The target is a bacterial DNA alkylation repair enzyme.

Target sequence: MKRTGFVLMVQYVVHHKKAPDAKCLEFLQRIEEEASDQRNFVKKATNWCLRQIGKRNKHLHPIAIECAERIARQESSSAKWIAADALREFRSEGVLRRLFT

Starting nanobody, numbered sequentially along the chain: QVQLQQSGGGLVQAGGSLRLSCAASGRTFSTYTMGWFRQAPGKEREFVGGINWRTGSTTYADSVRGRFTISRDDAKATVYLQMNSLKPEDTAVYYCATTLLTYVTSDEPLYYIWGQGTQVTVSS

Folding the sequences together gives this model.
Amino acid sequence: MKRTGFVLMVQYVVHHKKAPDAKCLEFLQRIEEEASDQRNFVKKATNWCLRQIGKRNKHLHPIAIECAERIARQESSSAKWIAADALREFRSEGVLRRLFT
Amino acid sequence: QVQLQQSGGGLVQAGGSLRLSCAASGRTFSTYTMGWFRQAPGKEREFVGGINWRTGSTTYADSVRGRFTISRDDAKATVYLQMNSLKPEDTAVYYCATTLLTYVTSDEPLYYIWGQGTQVTVSS
Repeated sequence: MKRTGFVLMVQYVVHHKKAPDAKCLEFLQRIEEEASDQRNFVKKATNWCLRQIGKRNKHLHPIAIECAERIARQESSSAKWIAADALREFRSEGVLRRLFT
Repeated sequence: QVQLQQSGGGLVQAGGSLRLSCAASGRTFSTYTMGWFRQAPGKEREFVGGINWRTGSTTYADSVRGRFTISRDDAKATVYLQMNSLKPEDTAVYYCATTLLTYVTSDEPLYYIWGQGTQVTVSS
């Protein structure tokens, strides 16, 4: 149940680069809920979706950082990995130049 | 979102000193780097210096090196710009700003949160 709906969400985000910001904000909530799932498929999909949302535009970027920081505080090794990997990318010079210059 | 509140400016005679403050409030998103910029009347905004929040490493523009010192107080989440041996050409609005980069840069567009600005006026 959880996997099917979540997989569809990830596929939507990945393939619809012009999805409305409001939709991406809904997905960030779902990502935060799924971050503690230790299954490798879910963990990687969650991380991928988070990174796609946070790189989309300068409005979503700081919101995705906040989301990642909340995920980093969860008591879960999957959550900590998801957040650390996403934050490293969000702070990279390449991403910052693309979004803010 | 982090907010930057500036204070400490004013009028001072040439040769004098001032200390500017930049206090971070609200939610701090693992900010690593704070920069100081200034804009004199009729001129473009220019980099003054910066500090890596985590390491304390500092960088300065050539025009202020040896006269200005950047420091931090972690307990107060505050960065300071100590300005000594002030000259009339230091007259400007001074801004602090933060970037998500893990190193100091003079590249203004990479700073995404800015303080409100503080006027410094140096008279002859």

Every structure and every effect on binding described here comes from computation, not from experiment.

## Round 1

Change serine 30 to glycine in CDR1, with leucine 101 to isoleucine and proline 109 to glycine in CDR3, and the nanobody ends up a weaker predicted binder. Neither it nor the starting design can be placed reliably on the target, so contacts offer no explanation. The starting design remains the incumbent, the design on which the next replacements are made.

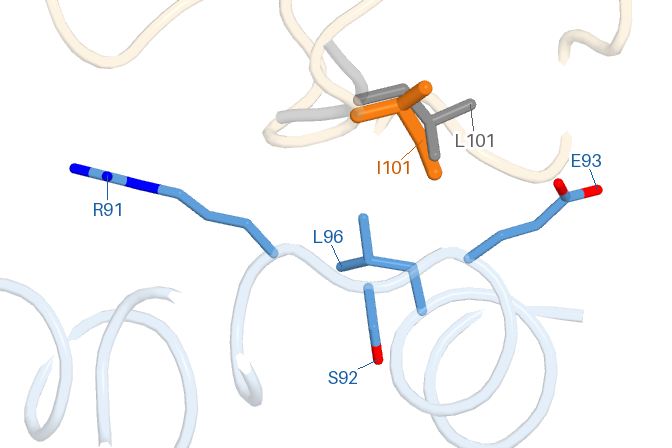
Leucine 101 to isoleucine near target Glu93 and Leu96, with the old side chain gray, the new one orange and target residues blue. These views use one predicted model apiece and draw its polar contacts as dashes; the discussion ignores those that don't recur across predictions.

## Round 2

Modeling suggests that threonine 31 to isoleucine, tryptophan 53 to histidine and threonine 55 to aspartate together tighten binding. A well-defined complex now emerges. In CDR1, Ile31 rests against the target's helical residues Pro62, Ile65 and Glu66, and its backbone hydrogen-bonds to target Arg91. In CDR2, His53 only grazes that arginine, and Asp55 makes no lasting contact.

Trading a hydroxyl for more hydrocarbon plausibly suits the nonpolar patch beneath position 31, although no replacement is tested alone. All three carry forward.

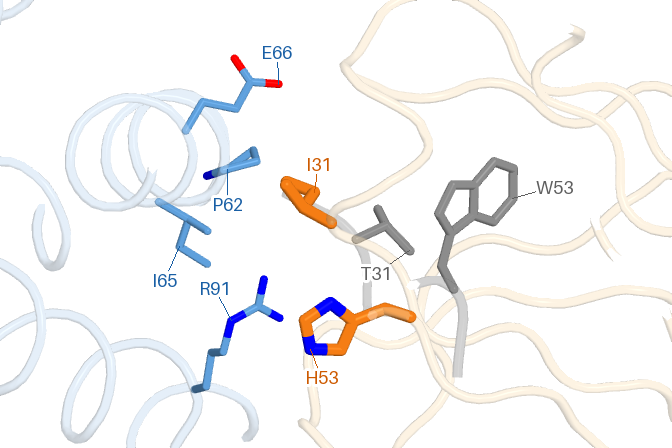
Threonine 31 to isoleucine and tryptophan 53 to histidine near target Pro62, Ile65, Glu66 and Arg91, with the old binder overlaid on the new pose.

## Round 3

The complex bearing arginine 27 to lysine, isoleucine 31 to tryptophan and proline 109 to serine is predicted to be looser than the incumbent's. In the incumbent, Arg27 of CDR1 touches target Ile63 and forms a salt bridge with target Glu66, while Pro109 brushes target Arg97 and Thr101. The variant has no dependable placement. Tryptophan may be too bulky for the site Ile31 fills, but its partners could also contribute. The incumbent stays.

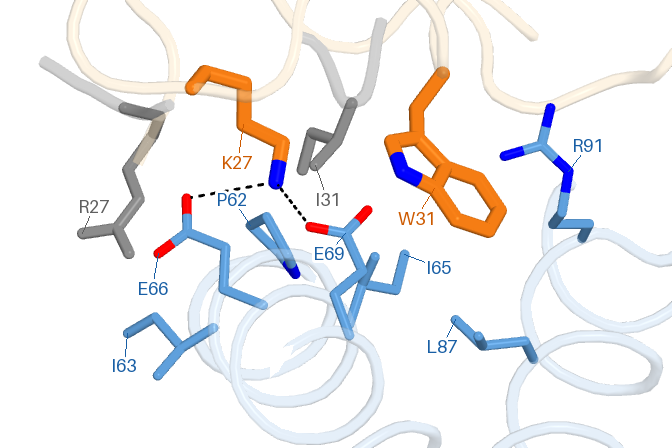
Isoleucine 31 to tryptophan and arginine 27 to lysine near target Pro62, Ile63, Ile65 and Glu66.

## Round 4

For histidine 53 to glutamine, leucine 100 to glutamine and leucine 110 to methionine, predicted binding is down. In CDR3, Leu100 lies against the target's Ile65, Leu96 and Phe100; glutamine loses the phenylalanine, though it hydrogen-bonds to target Arg91. Met110 keeps leucine's contacts with target Glu93 and Arg97 and adds Leu96, while Gln53 loses touch.

The binder also shifts: its Tyr32 meets target Arg91, but Thr28 leaves target Glu66 and Ile31 loses its backbone hydrogen bond. A polar amide on a hydrophobic patch is one likely cost. Nothing is kept.

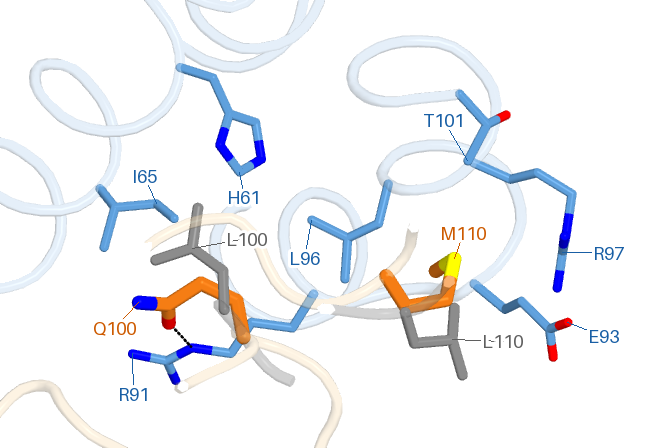
Leucine 100 to glutamine and leucine 110 to methionine near target Ile65, Arg91, Glu93, Leu96 and Arg97.

## Round 5

Change isoleucine 31 to leucine and leucine 110 to serine, and the design becomes a much weaker binder in the calculation. Its position on the target is now uncertain. Leucine branches differently from isoleucine and may fit target Pro62 and Ile65 less well, while serine is probably too short to cover target Glu93 and Arg97 as Leu110 does. Either could account for the loss, and both are discarded.

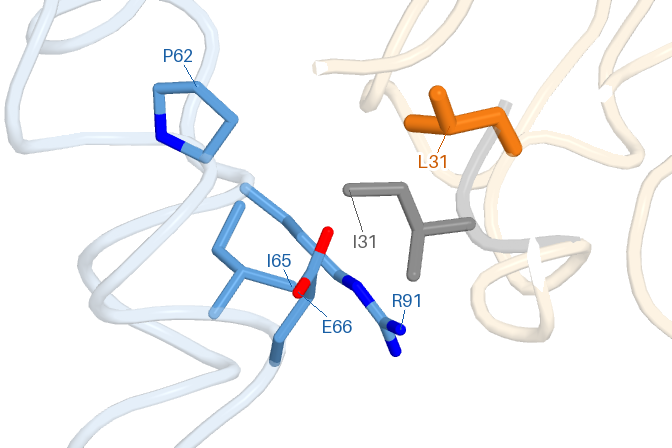
Isoleucine 31 to leucine near target Pro62, Ile65, Glu66 and Arg91.

## Round 6

The model suggests that arginine 27 to histidine, isoleucine 31 to valine and leucine 110 to methionine loosen binding. No trustworthy complex results, leaving only the old contacts as a guide. Histidine is shorter than arginine and mostly neutral, making it a poor salt-bridge partner for target Glu66, and valine offers target Pro62 and Ile65 less surface. These effects cannot be separated from that of Met110. The incumbent stands.

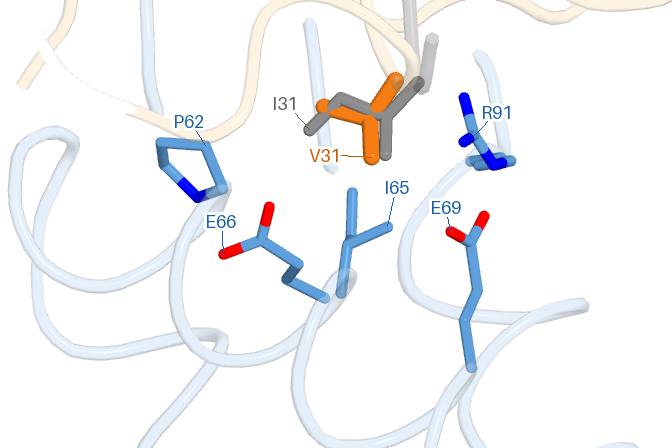
Isoleucine 31 to valine near target Pro62, Ile65 and Glu66.

## Round 7

With tyrosine 32 to phenylalanine, leucine 101 to aspartate and aspartate 107 to histidine, the complex is expected to be far looser. In the incumbent, Tyr32 of CDR1 skims target Pro62, Leu101 leans on target Glu93 and Leu96, and Asp107 of CDR3 pairs with target Arg97 despite lying near Glu93.

The variant cannot be placed with confidence. It plausibly suffers both from putting a carboxylate beside an acidic and a nonpolar residue and from giving up the salt bridge. It is set aside.

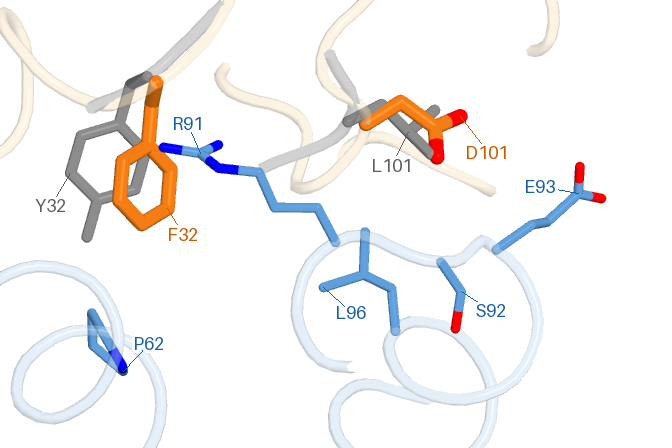
Leucine 101 to aspartate and tyrosine 32 to phenylalanine, overlaid on the earlier pose, near target Pro62, Glu93 and Leu96.

## Round 8

Calculations indicate that threonine 33 to asparagine and threonine 102 to glutamate favor complex formation. Position 33 in CDR1 has no persistent contact before or after. In CDR3, Thr102 simply rests on target Arg91, whereas Glu102 adds a salt bridge and a hydrogen bond between the two backbones. Binder Leu100 also reaches target Pro62, although binder Arg54 comes near the like-charged Arg91.

Better engagement of the target arginine is the natural, though unproven, explanation. Both replacements join the incumbent.

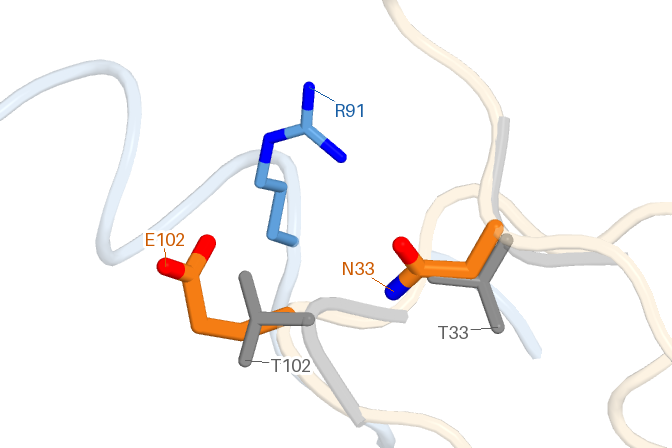
Threonine 102 to glutamate and threonine 33 to asparagine, with target Arg91.

## Round 9

Change threonine 28 to lysine and leucine 110 to arginine, and the result is a far weaker predicted binder. Thr28 in CDR1 holds target Glu66 through side-chain and backbone hydrogen bonds, and Leu110 lies along target Glu93 and Arg97. The variant finds no settled orientation. Lysine may be unable to reproduce threonine's short-range geometry despite its complementary charge, and Arg110 may repel target Arg97. Neither is retained.

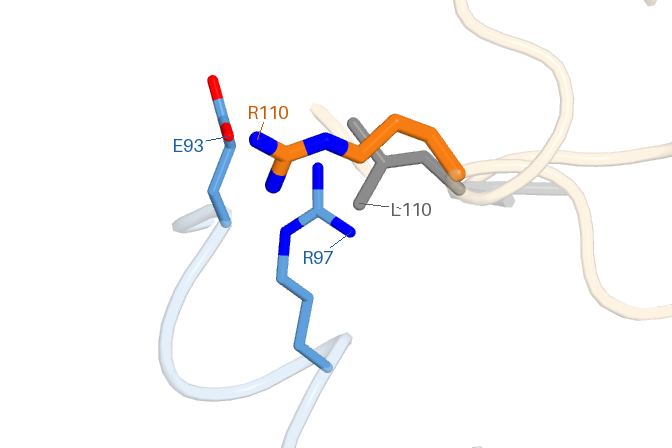
Leucine 110 to arginine, overlaid on the earlier pose, near target Glu93 and Arg97.

## Round 10

The modeled complex suggests that threonine 99 to serine and proline 109 to alanine, both in CDR3, tighten binding. Direct contacts change little: Ser99 gives up a faint touch on target Leu96, and Ala109 brushes target Thr101 as well as Arg97. However, binder Tyr112 now settles against target Leu96 and hydrogen-bonds to its backbone. A smaller side chain and the removal of proline's ring may let the loop adjust. Both carry forward.

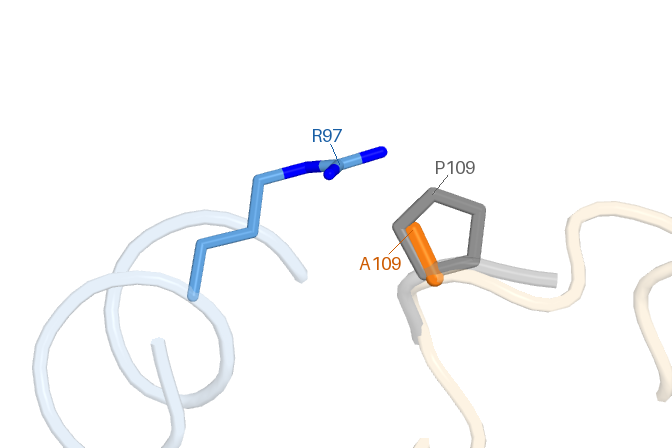
Proline 109 to alanine near target Arg97.

## Round 11

The complex bearing glutamate 102 to aspartate and alanine 109 to proline is computed to be looser. Asp102 forms a salt bridge with target Arg91, which Glu102 no longer shows in the current incumbent, but it lacks glutamate's backbone-to-backbone hydrogen bond. Pro109 loses the light touch on target Thr101, and binder Tyr103 gains a hydrogen bond to target Glu93. Backbone pairing or loop freedom may therefore outweigh these new polar contacts. The incumbent is unchanged.

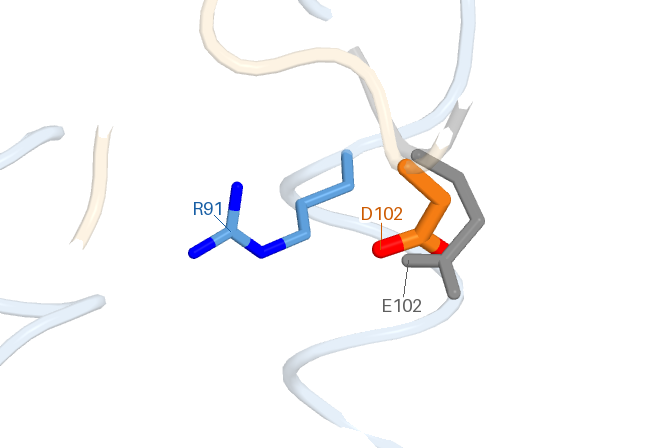
Glutamate 102 to aspartate beside target Arg91.

## Round 12

For tyrosine 32 to isoleucine and leucine 100 to proline, predicted binding is sharply down. Tyr32 has only marginal contact with target Pro62, but Leu100 covers target Ile65 and Leu96 and bonds through its backbone to target Arg91. Proline has less reach and constrains the main chain, so it could disturb both roles. With no reliable structure for the variant, this remains an inference. The pair is dropped.

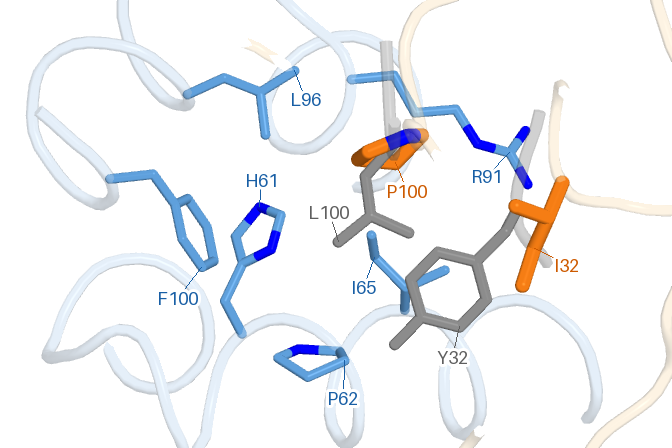
Leucine 100 to proline and tyrosine 32 to isoleucine near target Pro62, Ile65, Arg91 and Leu96.

## Round 13

Calculations indicate that histidine 53 to isoleucine, glutamate 102 to aspartate and alanine 109 to proline strongly disfavor complex formation. By now the incumbent's His53 lies against target Arg91 and hydrogen-bonds to it, a bond isoleucine's side chain cannot make. The other two replacements repeat round 11, where the complex stays well defined. Here it does not, and the loss is larger, which points to a real role for His53. The incumbent holds.

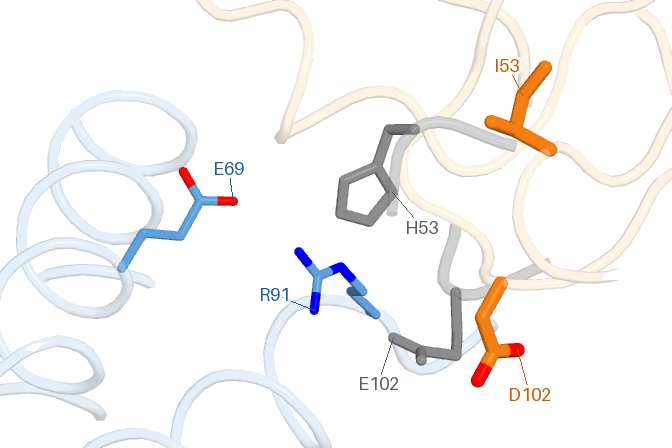
Glutamate 102 to aspartate and histidine 53 to isoleucine near target Glu69 and Arg91.

## Round 14

Change arginine 27 to tyrosine and leucine 100 to phenylalanine, and the binder ends up much weaker in the model. Tyr27 forfeits the salt bridge to target Glu66. The new phenylalanine touches more than leucine does, adding the target's His61, Pro62 and Phe100. Yet binder His53 no longer rests on target Arg91, and Glu102 loses its backbone bond to that residue. The larger ring may gain its contacts at its neighbors' expense. Neither replacement is kept.

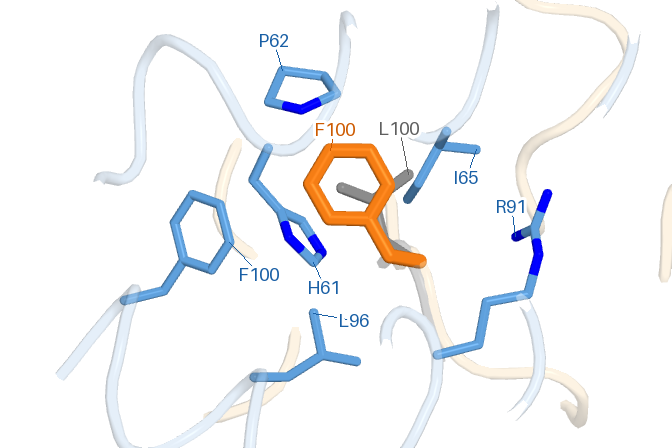
Leucine 100 to phenylalanine among target His61, Pro62, Ile65, Leu96 and Phe100.

## Round 15

The modeled complex suggests that threonine 28 to tyrosine and leucine 100 to alanine greatly loosen binding. Tyr28 spreads over target Pro62, Ile63 and Glu66 but lacks threonine's hydrogen bonds. Ala100 keeps its backbone bond and its contact with target Leu96, but falls short of target Ile65. Again target Arg91 loses the His53 packing and Glu102 backbone bond, while binder Arg27 approaches the like-charged target Arg70. Underfilling the hydrophobic patch probably compounds these losses. The incumbent remains.

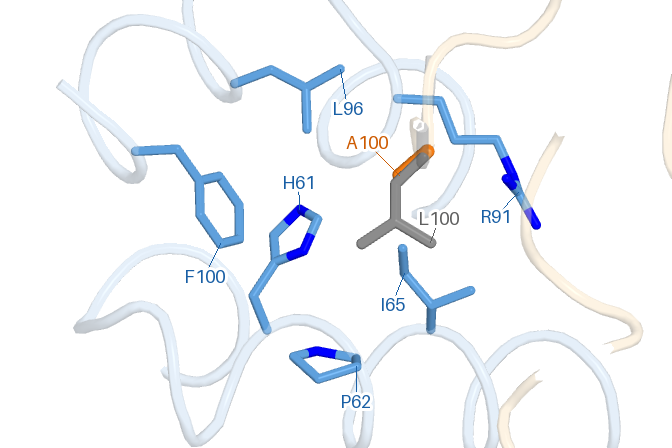
Leucine 100 to alanine near target Ile65, Arg91 and Leu96.

## Round 16

With tyrosine 32 to tryptophan and leucine 100 to phenylalanine, the complex is predicted to be far looser. Trp32 reaches target Ile65, and the phenylalanine makes the same broad contacts as in round 14. Binder Ile31, however, trades target Ile65 for Glu69, and Thr28 loses its hydrogen bonds to target Glu66. The enlarged side chains seem to crowd CDR1 out of place, and a new bond from Tyr103 to target Glu93 does not compensate. Both are discarded.

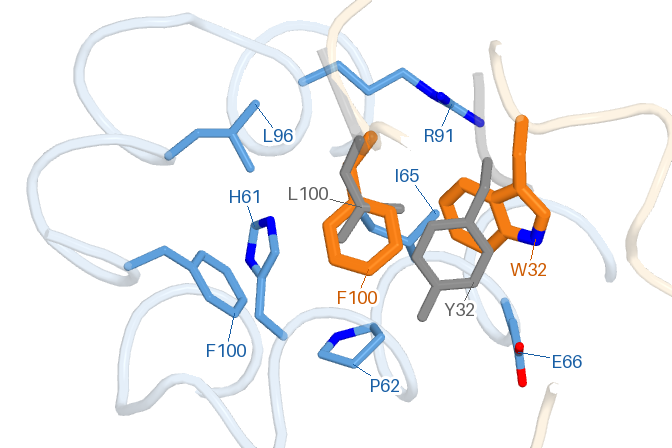
Leucine 100 to phenylalanine and tyrosine 32 to tryptophan near target Pro62, Ile65, Glu66 and Leu96.

## Round 17

For arginine 27 to leucine and tyrosine 103 to arginine, predicted binding is up. The contacts do not explain why. Leu27 gives up the salt bridge to target Glu66, and Arg103 in CDR3, like the tyrosine before it, only grazes target Glu93. Thr28 also loses its backbone bond to target Glu66, and Tyr112 its bond to target Leu96. Longer-range attraction between Arg103 and target Glu93 is possible but speculative. Both replacements carry forward.

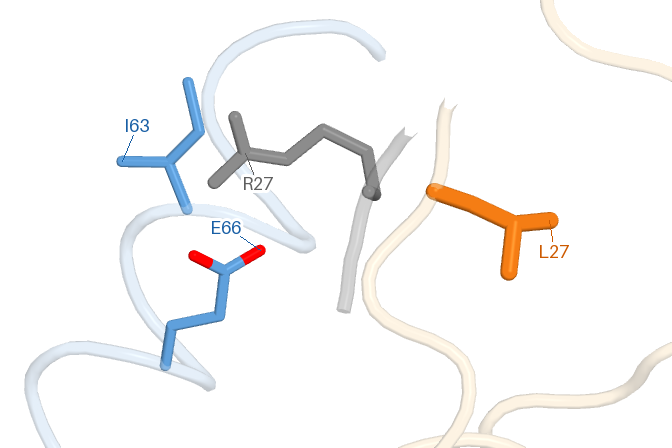
Arginine 27 to leucine near target Ile63 and Glu66.

## Round 18

Calculations indicate that isoleucine 31 to valine and tyrosine 112 to tryptophan disfavor complex formation. Val31 keeps the backbone bond to target Arg91 but touches target Glu69 in place of Pro62, Ile65 and Glu66. Trp112 in CDR3 retains tyrosine's contact with target Phe100 and adds Leu96. The lost packing at position 31 is the more evident cost, although the two replacements are not separated. The incumbent stays.

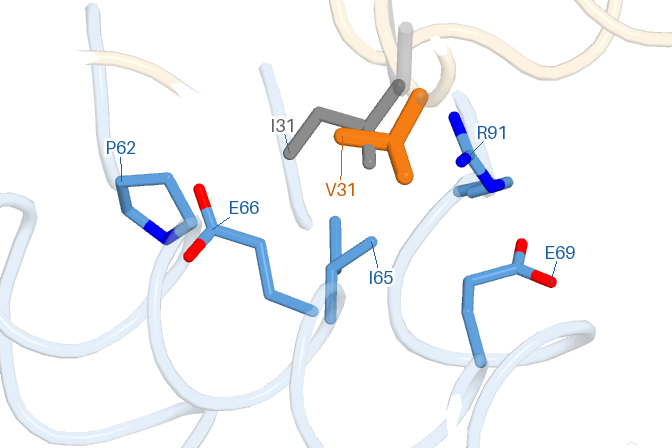
Isoleucine 31 to valine near target Pro62, Ile65, Glu66, Glu69 and Arg91.

## What the target asks of a binder

The best design is that of round 17, which has a well-defined modeled interface and is predicted to bind far better than the start.

Final sequence: QVQLQQSGGGLVQAGGSLRLSCAASGLTFSIYNMGWFRQAPGKEREFVGGINHRDGSTTYADSVRGRFTISRDDAKATVYLQMNSLKPEDTAVYYCATSLLERVTSDEALYYIWGQGTQVTVSS

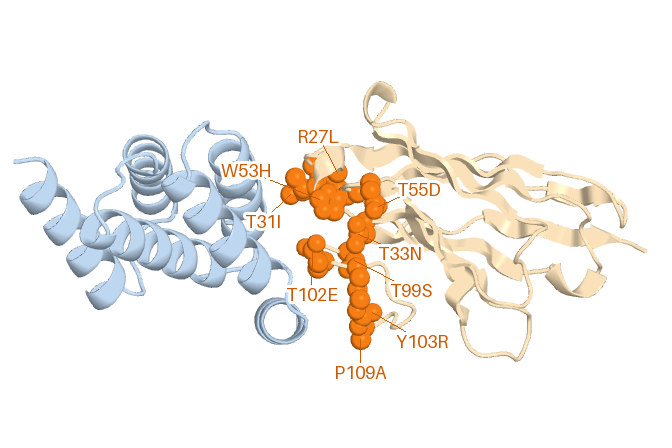
The whole final complex, with the target pale blue, the binder pale orange and side chains that differ from the start as orange spheres.

The predictions favor medium-sized aliphatic side chains against the target's helices: Ile31 on target Pro62, Ile65 and Glu66, Leu100 on target Ile65 and Leu96, Leu101 on target Glu93 and Leu96, and Leu110 on target Glu93 and Arg97. The aromatic Tyr112 adds contact with target Phe100.

They also favor a close polar fit around target Arg91, supplied by the binder's His53, Glu102 and the backbones of residues 31 and 100. Nearby, the small hydroxyl-bearing Thr28 bonds to target Glu66, while Arg54 and Asp107 complement the charges of target Glu69 and Arg97, respectively. A salt bridge from position 27 appears dispensable.

Because replacements come in groups, warnings about single positions are tentative. The predictions disfavor designs that resize or reshape Ile31 or Leu100, put polar or charged groups at binder positions 100, 101 or 110, or remove the hydrogen bonds of Thr28 and His53. Above all, they discourage added bulk that wins new contacts while displacing those around target Arg91 and Glu66.